Designing a nanobody against the Arp2/3 complex 34 kDa subunit

How do you grip a surface where oily side chains lie among charges? Burying a hydrocarbon is favorable, but taking water away from a carboxylate costs energy unless a polar partner replaces it. That is the problem posed by our target, the Arp2/3 complex 34 kDa subunit from Eutreptiella gymnastica, or possibly one domain of it. All the structures and binding effects you will meet here are computed, and none is measured.

Here is the target: MAVPENLIVNLTFNPPELSILGSIKQGTLDKLMEKLQAHLPQATSSSPGQKSVLEFTYSDSPPHWYAKLPSAYCNEELGQSQFMLIIIDALEHGSEVGGSDWKLKASDAHNHDDSKVTYKFFFVQKV

And here is our starting binder, a nanobody of 125 residues: DVQLVESGGGLVQPGGSLRLSCAASGRTSGIIATGWFRQAPGKEREFVVAIFWDGKTVDAVSLEGRFTISRDNAKNTVYLQINSLRPEDTAVYYCASTNVYRRDGYDGEGFYDYWGQGTLVTVSS

Predicted complex (target, then binder):
């Protein structure tokens, strides 16, 4: 019997940063990146004609994916909520693109001393 | 910070098979994609096949499935199996890798940060 894995997403504002700890598959990461990239013009102050390619760097200690979204601030609550919906939707429907469906089980938020807020989303693999 | 060394090239006859190896050393734990490219005499380097961190592979459609990529994580080595070799497969074969993922462009040289020196495959005419 397969043991469900865990996956944690950290989403920090501002500027937007994203960390993913867990076994995300290429198809799921692609869908997430496509939708995040499409959302950036609506939600941030980036120049309209400038193309920024969203990139994730993989690192160890601990193993995780990291992206700092292009130099921009996401100050509107609806824009921040749309980032969250994109993340949740991509992870909960990963099987549509060759990955796992991840079920959101918990969330948390941490206020930092420098006016940043990190939102944590805790997912469990649907096996 | 990553070093790649290709091996396994040589002279083969048409219809034969060959397995190339790409051994990685250095900071290999961050490698998320490894690809193979080739450059025939007088031509631009072209994409052959790549493998990603989750085992998914992509290949150039024009190669008709004759090129298969695989990976041995214990040895930090990626393999290219070439079957049904043809004279037009004569080229220097390069492996390339990266720890930075971009959604598009895996078939372009700019996607990859680290490159090997190449290994020559010659298919006799």
């Amino acid at each position: 019997m397969a043991v469900p894995e865990n996956l944690i997403v950290n989403l920090t504002f501002n500027p937007p940063e994203l960390s993913i700890l867990g076994s995300i598959k290429q198809g799921t990461l692609d869908k997430l990146m496509e939708k995040l990239q499409a959302h950036l013009p609506q939600a941030t102050s980036s120049s309209p004609g400038q193309k920024s390619v969203l990139e994730f760097t993989y690192s160890d200690s601990p193993p995780h994916w990291y992206a700092k979204l292009p130099s921009a601030y996401c100050n509107e609550e609806l824009g921040q909520s749309q980032f969250m919906l994109i993340i949740i939707d991509a992870l909960e429907h990963g099987s549509e693109v060759g990955g796992s469906d991840w079920k959101l089980k918990a969330s948390d938020a941490h206020n930092h001393d420098d006016s940043k807020v990190t939102y944590k989303f805790f997912f469990v693999q649907k096996v | 910070d990553v070093q790649l060394v290709e091996s396994g090239g040589g002279l083969v006859q048409p219809g034969g098979s060959l397995r190339l190896s790409c051994a990685a050393s250095g900071r290999t734990s961050g490698i998320i994609a490894t690809g193979w490219f080739r450059q025939a005499p007088g031509k631009e380097r072209e994409f052959v096949v790549a493998i990603f961190w989750d085992g998914k592979t992509v290949d150039a459609v024009s190669l008709e499935g004759r090129f298969t990529i695989s990976r041995d994580n214990a040895k930090n080595t990626v393999y290219l199996q070439i079957n049904s070799l043809r004279p037009e497969d004569t080229a220097v074969y390069y492996c390339a890798s990266t720890n930075v993922y971009r959604r598009d462009g895996y078939d372009g040289e700019g996607f990859y940060d680290y490159w090997g020196q190449g290994t020559l495959v010659t298919v006799s005419s």

I number residues sequentially along each chain, without an antibody numbering scheme. On the target, a helix presents Gln26, Leu29, Asp30, Met33, Glu34 and Gln37. Strands contribute Thr57, Tyr58, Ser59 and Trp65, and loops supply Ile24, Lys25, Glu55, Phe56 and Asp60. The binder meets them with its three loops, CDR1, CDR2 and CDR3. A script picks the substitutions, and each variant is built on and compared with the best so far, which I call the working design.

1. The Tyr101→Phe variant of the binder, altered in CDR3, is predicted to lose a great deal of affinity. The tyrosine lies against the target's Gln26, Leu29, Asp30 and Met33, hydrogen-bonds to Gln26 and Asp30, and pairs its backbone with that of Phe56. Phenylalanine keeps the ring but lacks the hydroxyl, and the model finds no reliable placement for the binder. I infer that a ring here needs its polar tip to satisfy the target groups it covers. We keep the tyrosine.

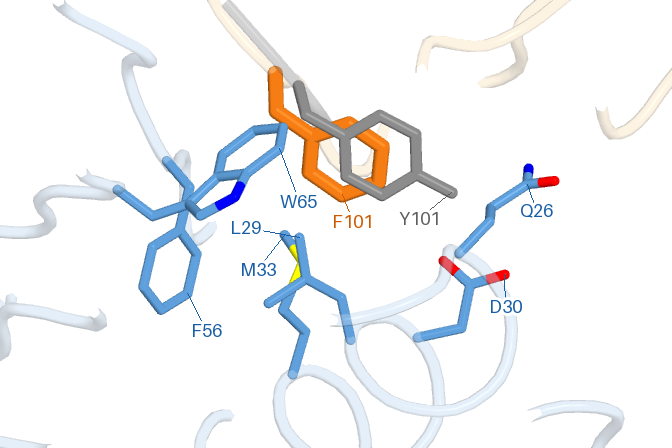
Tyr101→Phe laid onto the earlier pose near the target's Gln26, Leu29, Asp30 and Met33, with the old side chain gray, the new one orange and target residues blue. These views use one predicted model apiece and draw its polar contacts as dashes; the text goes by what most predictions agree on, which may be fewer bonds.

2. According to the structural model, Ser29→Lys in CDR1 greatly increases binding to the target. The serine makes a hydrogen bond to the target's Asp60, whereas the longer lysine rests against that residue. A positive side chain beside a carboxylate is plausibly favorable, although no salt bridge appears, so that explanation is an inference. Lys29 enters the working design.

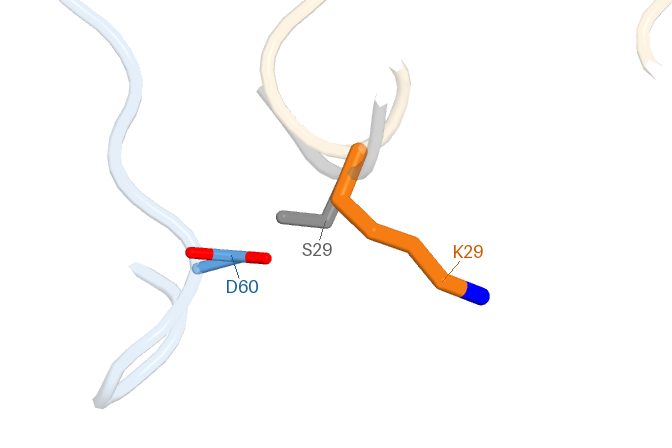
Ser29→Lys beside the target's Asp60.

3. The variant with Phe52→Trp in CDR2 and Tyr101→Asn in CDR3 shows much poorer predicted binding. The binder's Phe52 normally leans on the target's Gln26, and tryptophan asks for more room there. Asparagine can form hydrogen bonds, but it lacks tyrosine's reach and broad face. With no trustworthy complex to inspect, we cannot divide the blame, and both substitutions are dropped.

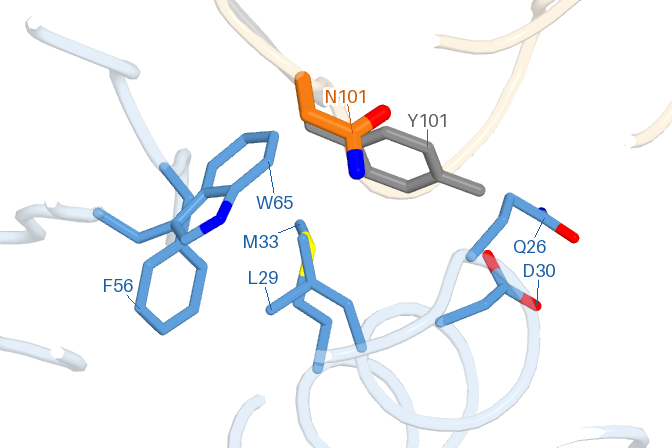
Tyr101→Asn laid onto the earlier pose near the target's Gln26, Leu29, Asp30 and Met33.

4. With Phe52→Tyr and Lys56→Tyr together in CDR2, the binder's hold on the target is expected to loosen. Both new rings touch the target's Gln26, as their predecessors do, but the hydrogen bond that Lys56 gives it in the working design disappears. Elsewhere, the binder's Asn99 loses its backbone pairing with the target's Tyr58, while its Arg103 gains a hydrogen bond to the backbone of the target's Asp30. The pair may shift how the loops sit, and we keep neither change.

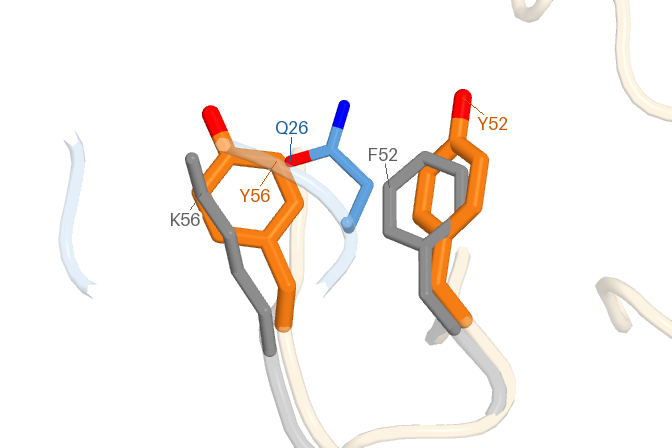
Lys56→Tyr and Phe52→Tyr around the target's Gln26.

5. The Tyr101→Pro variant is predicted to lose much of its affinity. Proline removes the aromatic ring and hydroxyl from this CDR3 position, along with the amide hydrogen that a backbone can donate. That could compromise both the fit against the target's helix and the pairing with its Phe56. No convincing binding geometry emerges, and the tyrosine stays.

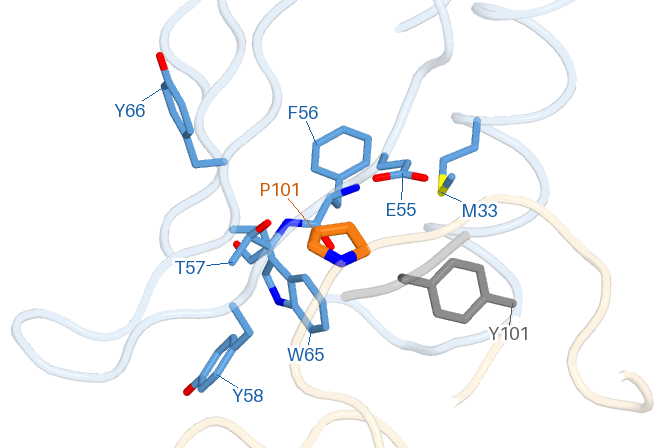
Tyr101→Pro laid onto the earlier pose near the target's Met33, Glu55, Phe56 and Tyr58.

6. In the structural model, Val100→Met in CDR3 sharply decreases binding. Valine sits against the target's Glu55, between binder residues that pair with the target's backbone. Its short, branched side chain favors an extended conformation, which a long, flexible methionine may support less well. The variant's placement is too uncertain to check that idea, and we retain valine.

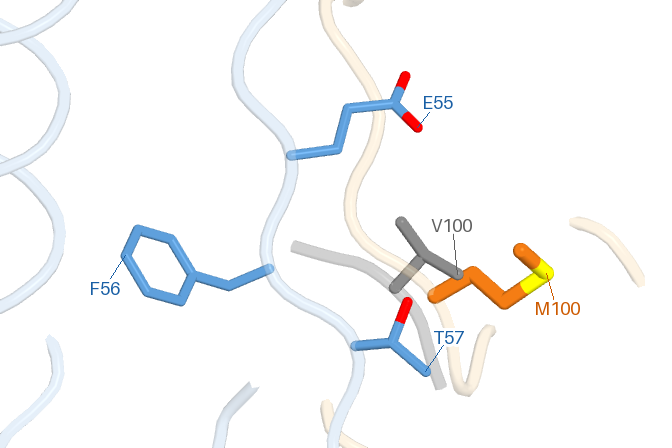
Val100→Met laid onto the earlier pose near the target's Glu55, Phe56 and Thr57.

7. The variant combining Tyr101→Thr and Arg103→Lys, both in CDR3, shows far poorer computed binding. In the working design, Arg103 forms salt bridges with the target's Asp30 and Glu34 and lies against Met33 and Glu34. Lysine preserves the charge, and threonine preserves a hydroxyl, though on a much shorter side chain than tyrosine. The model cannot settle on a complex. Losing Tyr101 may be enough to explain this, so we learn little about lysine, and both are set aside.

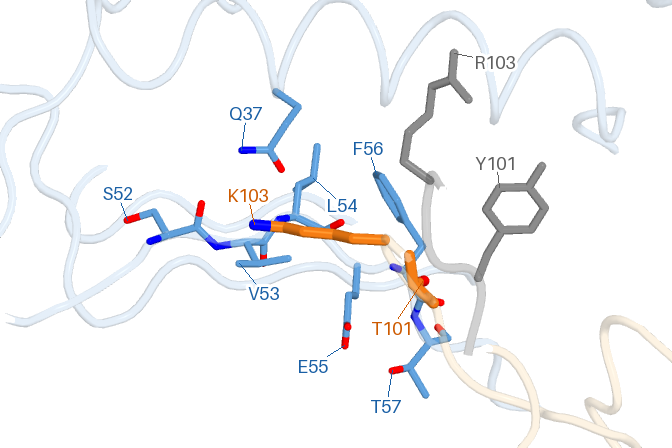
Tyr101→Thr and Arg103→Lys laid onto the earlier pose near the target's Gln37, Glu55, Phe56 and Thr57.

8. Once Ile32→Val is present in CDR1, the binder's hold is predicted to loosen greatly. Isoleucine nestles against the target's aromatic Tyr58 and Trp65, and valine, one carbon smaller, still reaches both. Farther off, the binder's Lys56 loses its hydrogen bond to the target's Gln26, and its Arg103 loses the salt bridge to the target's Glu34. Perhaps the extra carbon fills space that helps seat the whole binder. Isoleucine remains.

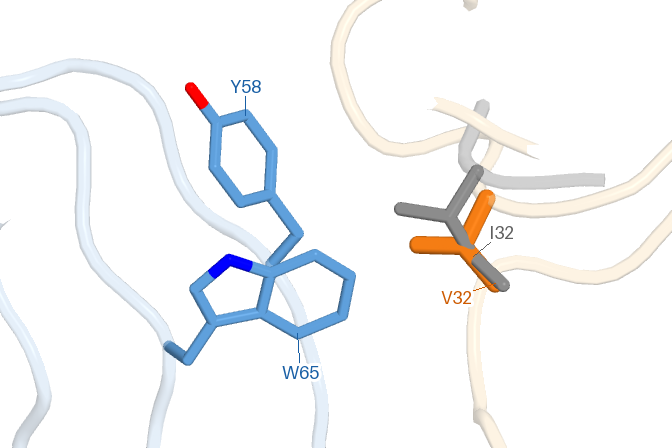
Ile32→Val against the target's Tyr58 and Trp65.

9. The variant carrying Trp53→Ile in CDR2 and Val100→His in CDR3 suffers a large predicted loss of affinity. The tryptophan spreads across the target's Lys25, Gln26, Leu29 and Trp65 and hydrogen-bonds to the backbone of Ile24. Isoleucine offers neither that wide surface nor a side-chain donor, while histidine puts a polar ring where valine meets the target's Glu55. Either could explain why no dependable arrangement is found, and neither goes forward.

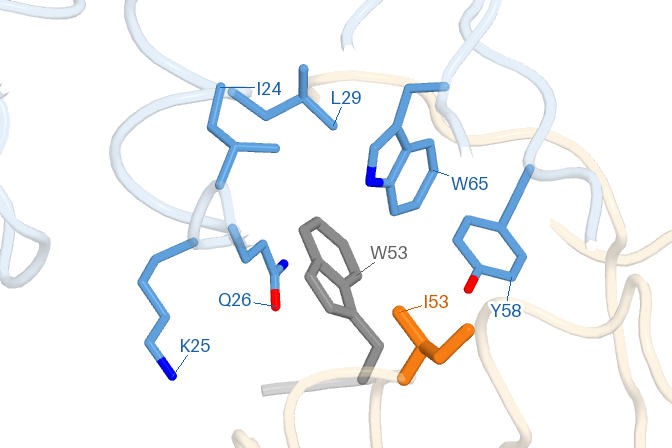
Trp53→Ile near the target's Ile24, Lys25, Gln26, Leu29 and Trp65.

10. According to the model, Trp53→Leu in CDR2 with Asn99→Ser in CDR3 strongly decreases binding. Again the binder's position is left unresolved. Leucine is hydrophobic, but it cannot reproduce the indole's hydrogen bond to the target's Ile24. Asn99 pairs with the target's Tyr58 through its backbone, which serine could in principle also do. I suspect the missing tryptophan, though it is never replaced alone. The working design is unchanged.

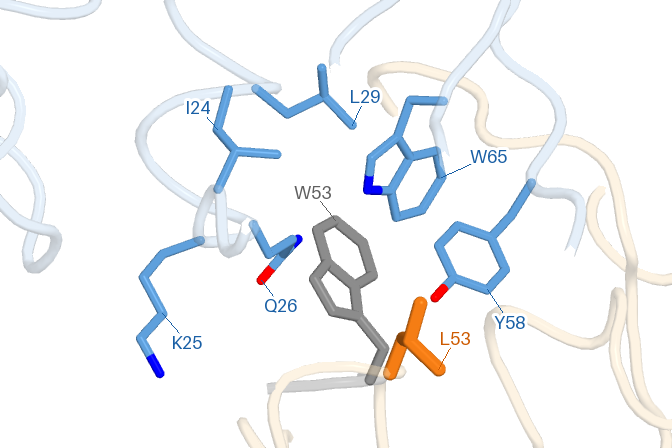
Trp53→Leu near the target's Ile24, Lys25, Gln26, Leu29 and Trp65.

11. The variant with Gly30→Ser in CDR1 and Arg103→Leu in CDR3 shows better predicted binding. Leucine gives up the salt bridges to the target's Asp30 and Glu34, and instead lies along Asp30, Met33 and Glu34. The serine only grazes the target's Tyr58 and Asp60, where glycine just brushes Tyr58. The binder's Asn99 also gains a hydrogen bond to the backbone of the target's Tyr58. Exposed salt bridges often yield little net energy, so covering methionine with leucine may be a good trade, but serine could also be steadying its loop. Both join the working design.

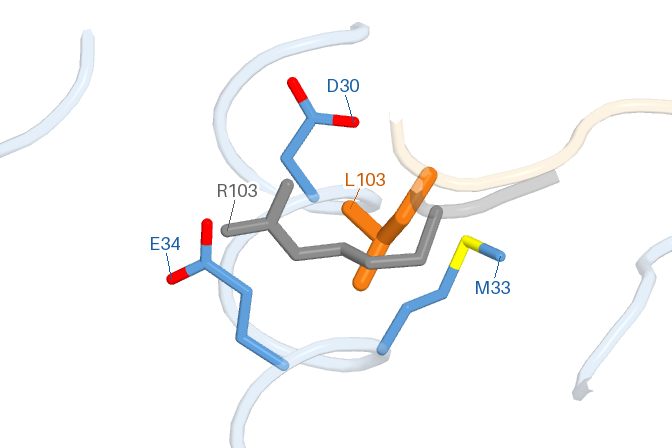
Arg103→Leu against the target's Asp30, Met33 and Glu34.

12. When Ile32→Val in CDR1 accompanies Tyr106→Leu in CDR3, the binder's hold is expected to weaken. Valine again touches the target's Tyr58 and Trp65, and neither residue at binder position 106 makes lasting contact with the target. The binder's Asn99 loses its newly gained hydrogen bond, and its Asp54 no longer packs against the target's Gln26. The earlier result makes valine the likelier cause, and we decline the pair.

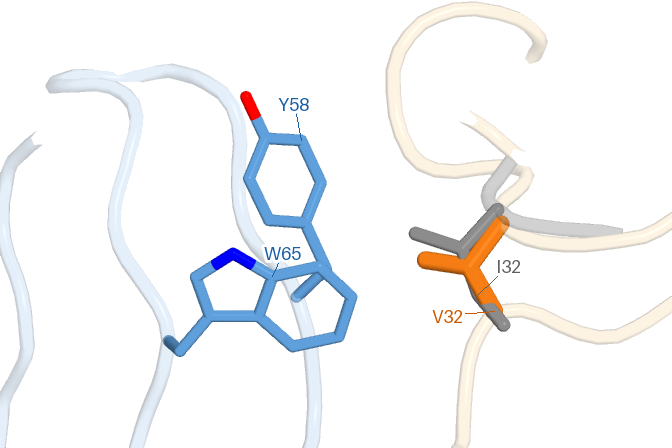
Ile32→Val beside the target's Tyr58 and Trp65.

13. The variant with Ile32→Val alone, now on the current working design, is predicted to lose affinity. Its contacts with the target's Tyr58 and Trp65 persist, yet the extra hydrogen bond from the binder's Asn99 to the Tyr58 backbone goes missing again. So valine suffices for a loss, without any change at position 106. This aromatic patch seems to prefer the fuller isoleucine, which we keep.

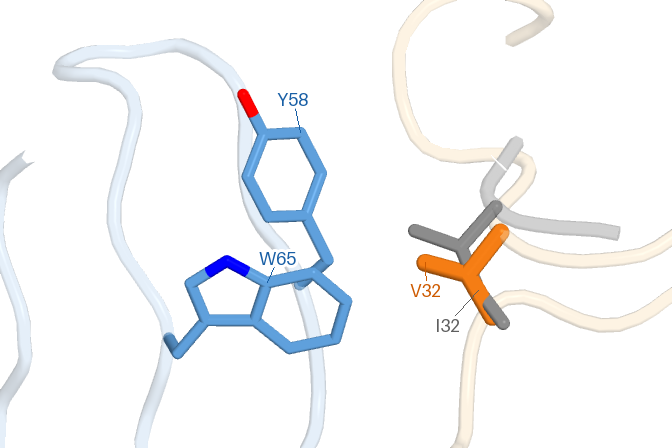
Ile32→Val next to the target's Tyr58 and Trp65.

14. According to the structural model, Gly55→Asp in CDR2 together with Tyr106→Leu in CDR3 increases binding. Neither binder position stays in touch with the target, before or after, and the only contact change is that the binder's Leu103 comes away from the target's Asp30. The contacts do not explain this gain. An effect on loop shape is conceivable, but we cannot assign it to either substitution. Both are carried forward.

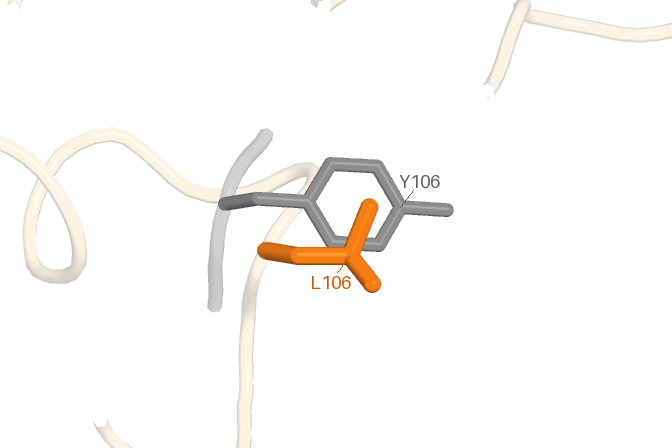
Tyr106→Leu, with no target residue close enough to be drawn.

15. The variant with Arg27→Asn in CDR1 and Tyr101→Ala in CDR3 shows poorer computed binding. The arginine forms a salt bridge with the target's Asp60, which asparagine scarcely reaches. Alanine retains contact with the target's Met33 and the backbone pairing with Phe56, but gives up Gln26, Leu29 and Asp30. The binder's Lys56 also loses its hydrogen bond to the target's Gln26. Notice that the complex can still be modelled without the tyrosine, perhaps because the working design has improved elsewhere. We keep Arg27 and Tyr101.

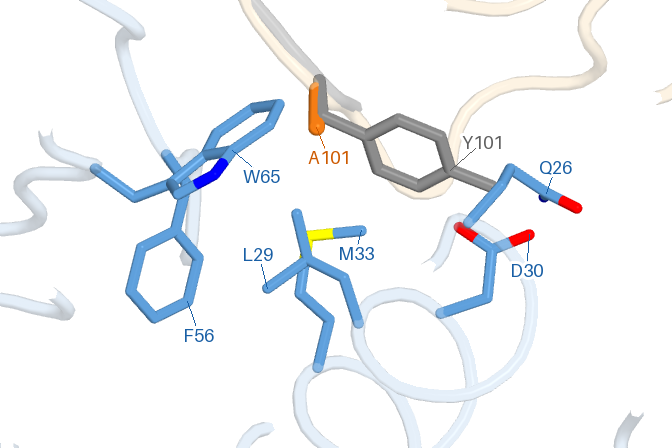
Tyr101→Ala near the target's Gln26, Leu29, Asp30, Met33 and Phe56.

16. With Tyr101→Arg and Leu103→Lys both present in CDR3, the predicted hold loosens substantially. Arginine makes a salt bridge with the target's Asp30, touches Leu29, Met33 and Trp65, and keeps the Phe56 backbone pairing, but loses Gln26. Lysine only skims the target's Met33 and Glu34, whereas leucine sits against both and against Gln37. The target's Gln26 also swaps a hydrogen bond from the binder's Lys56 for one from its Asp54. Matching the helix's negative charge apparently cannot make up for a poorer fit, and neither change is kept.

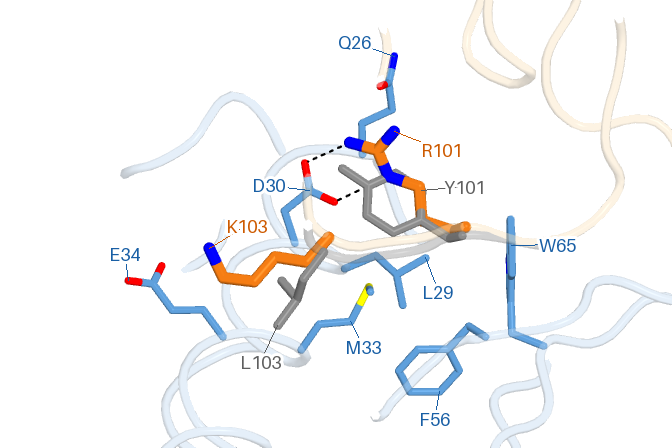
Tyr101→Arg and Leu103→Lys near the target's Gln26, Leu29, Asp30, Met33 and Glu34.

17. The variant with Asp54→Trp in CDR2 and Leu103→Asn in CDR3 is predicted to lose affinity heavily. The aspartate touches the target's Lys25 and Gln26 and hydrogen-bonds to the Gln26 backbone, while tryptophan keeps only the packing on Gln26. The neighbors suffer too: the binder's Phe52 leaves the target's Gln26, and its Trp53 loses the target's Ile24 and Lys25, which suggests that the bulky ring displaces CDR2. Meanwhile, asparagine hardly meets the target's Met33 and abandons Glu34 and Gln37. A new contact from the binder's Tyr101 to the target's Trp65 does not compensate, so we discard both.

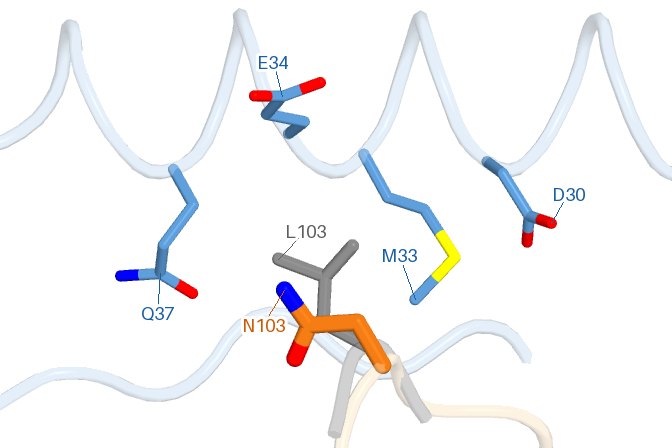
Leu103→Asn near the target's Asp30, Met33, Glu34 and Gln37.

18. In the structural model, Ser30→Glu in CDR1 leaves binding essentially unaffected. Serine lightly brushes the target's Tyr58, Ser59 and Asp60. Glutamate makes fuller contact with Ser59 and Asp60, but brings its negative charge close to that of Asp60. Added contact and repulsion may roughly cancel, and the working design keeps serine.

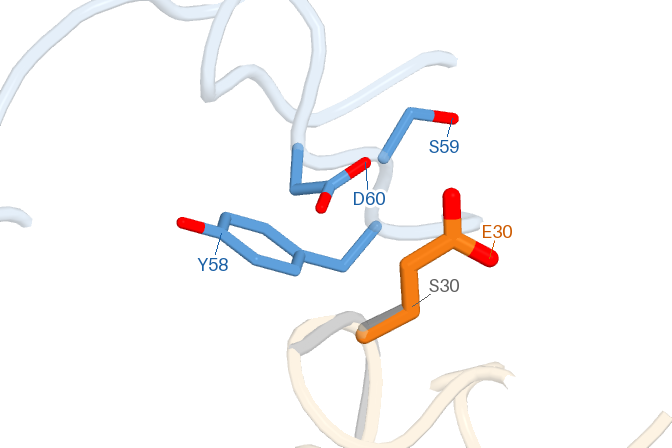
Ser30→Glu near the target's Tyr58, Ser59 and Asp60.

The best design overall is therefore variant 14, carrying Ser29→Lys, Gly30→Ser, Gly55→Asp, Arg103→Leu and Tyr106→Leu. Its interface is modelled with confidence, and it is predicted to bind far better than the starting nanobody.

Here is its sequence: DVQLVESGGGLVQPGGSLRLSCAASGRTKSIIATGWFRQAPGKEREFVVAIFWDDKTVDAVSLEGRFTISRDNAKNTVYLQINSLRPEDTAVYYCASTNVYRLDGLDGEGFYDYWGQGTLVTVSS

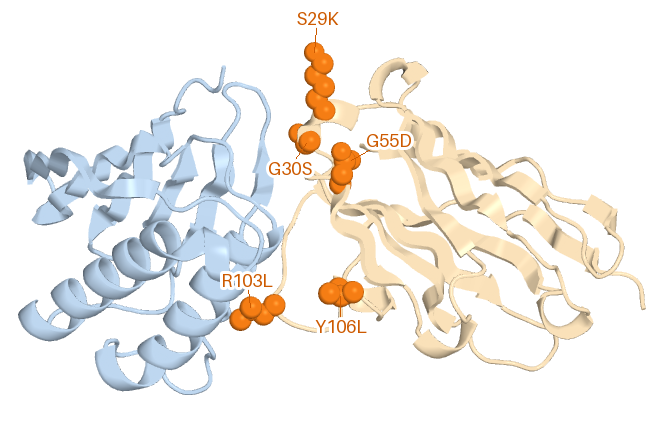
The whole final complex, with the target pale blue, the binder pale orange and the side chains that differ from the start as orange spheres.

So what does this target want? Along its helix, the predictions favor tyrosine at binder position 101, with a ring for the target's Leu29 and Met33 and a hydroxyl for Gln26 and Asp30. They favor tryptophan at 53, covering the target's Leu29 and Trp65 while bonding to the Ile24 backbone, and isoleucine at 32 against the target's Tyr58 and Trp65. The binder's Phe52, Asp54 and Lys56 surround the target's Gln26. Its Asn99 and compact Val100 follow the target's strand, and its Arg102, never varied here, pairs with the target's Glu55.

Near the target's Asp60, the predictions favor the binder's positive Lys29 and Arg27, while binder position 30 accepts serine or glutamate. Leucine at 103 appears to suit the target's Met33. Remember, though, that the evidence for Leu103, like that for Arg27, Trp53, the other CDR2 residues, Asn99 and Leu106, comes from paired substitutions. The predictions argue against replacing Tyr101, shrinking Ile32 or Trp53, lengthening Val100, crowding CDR2 with larger rings, and trading a close fit on the helix for positive charge.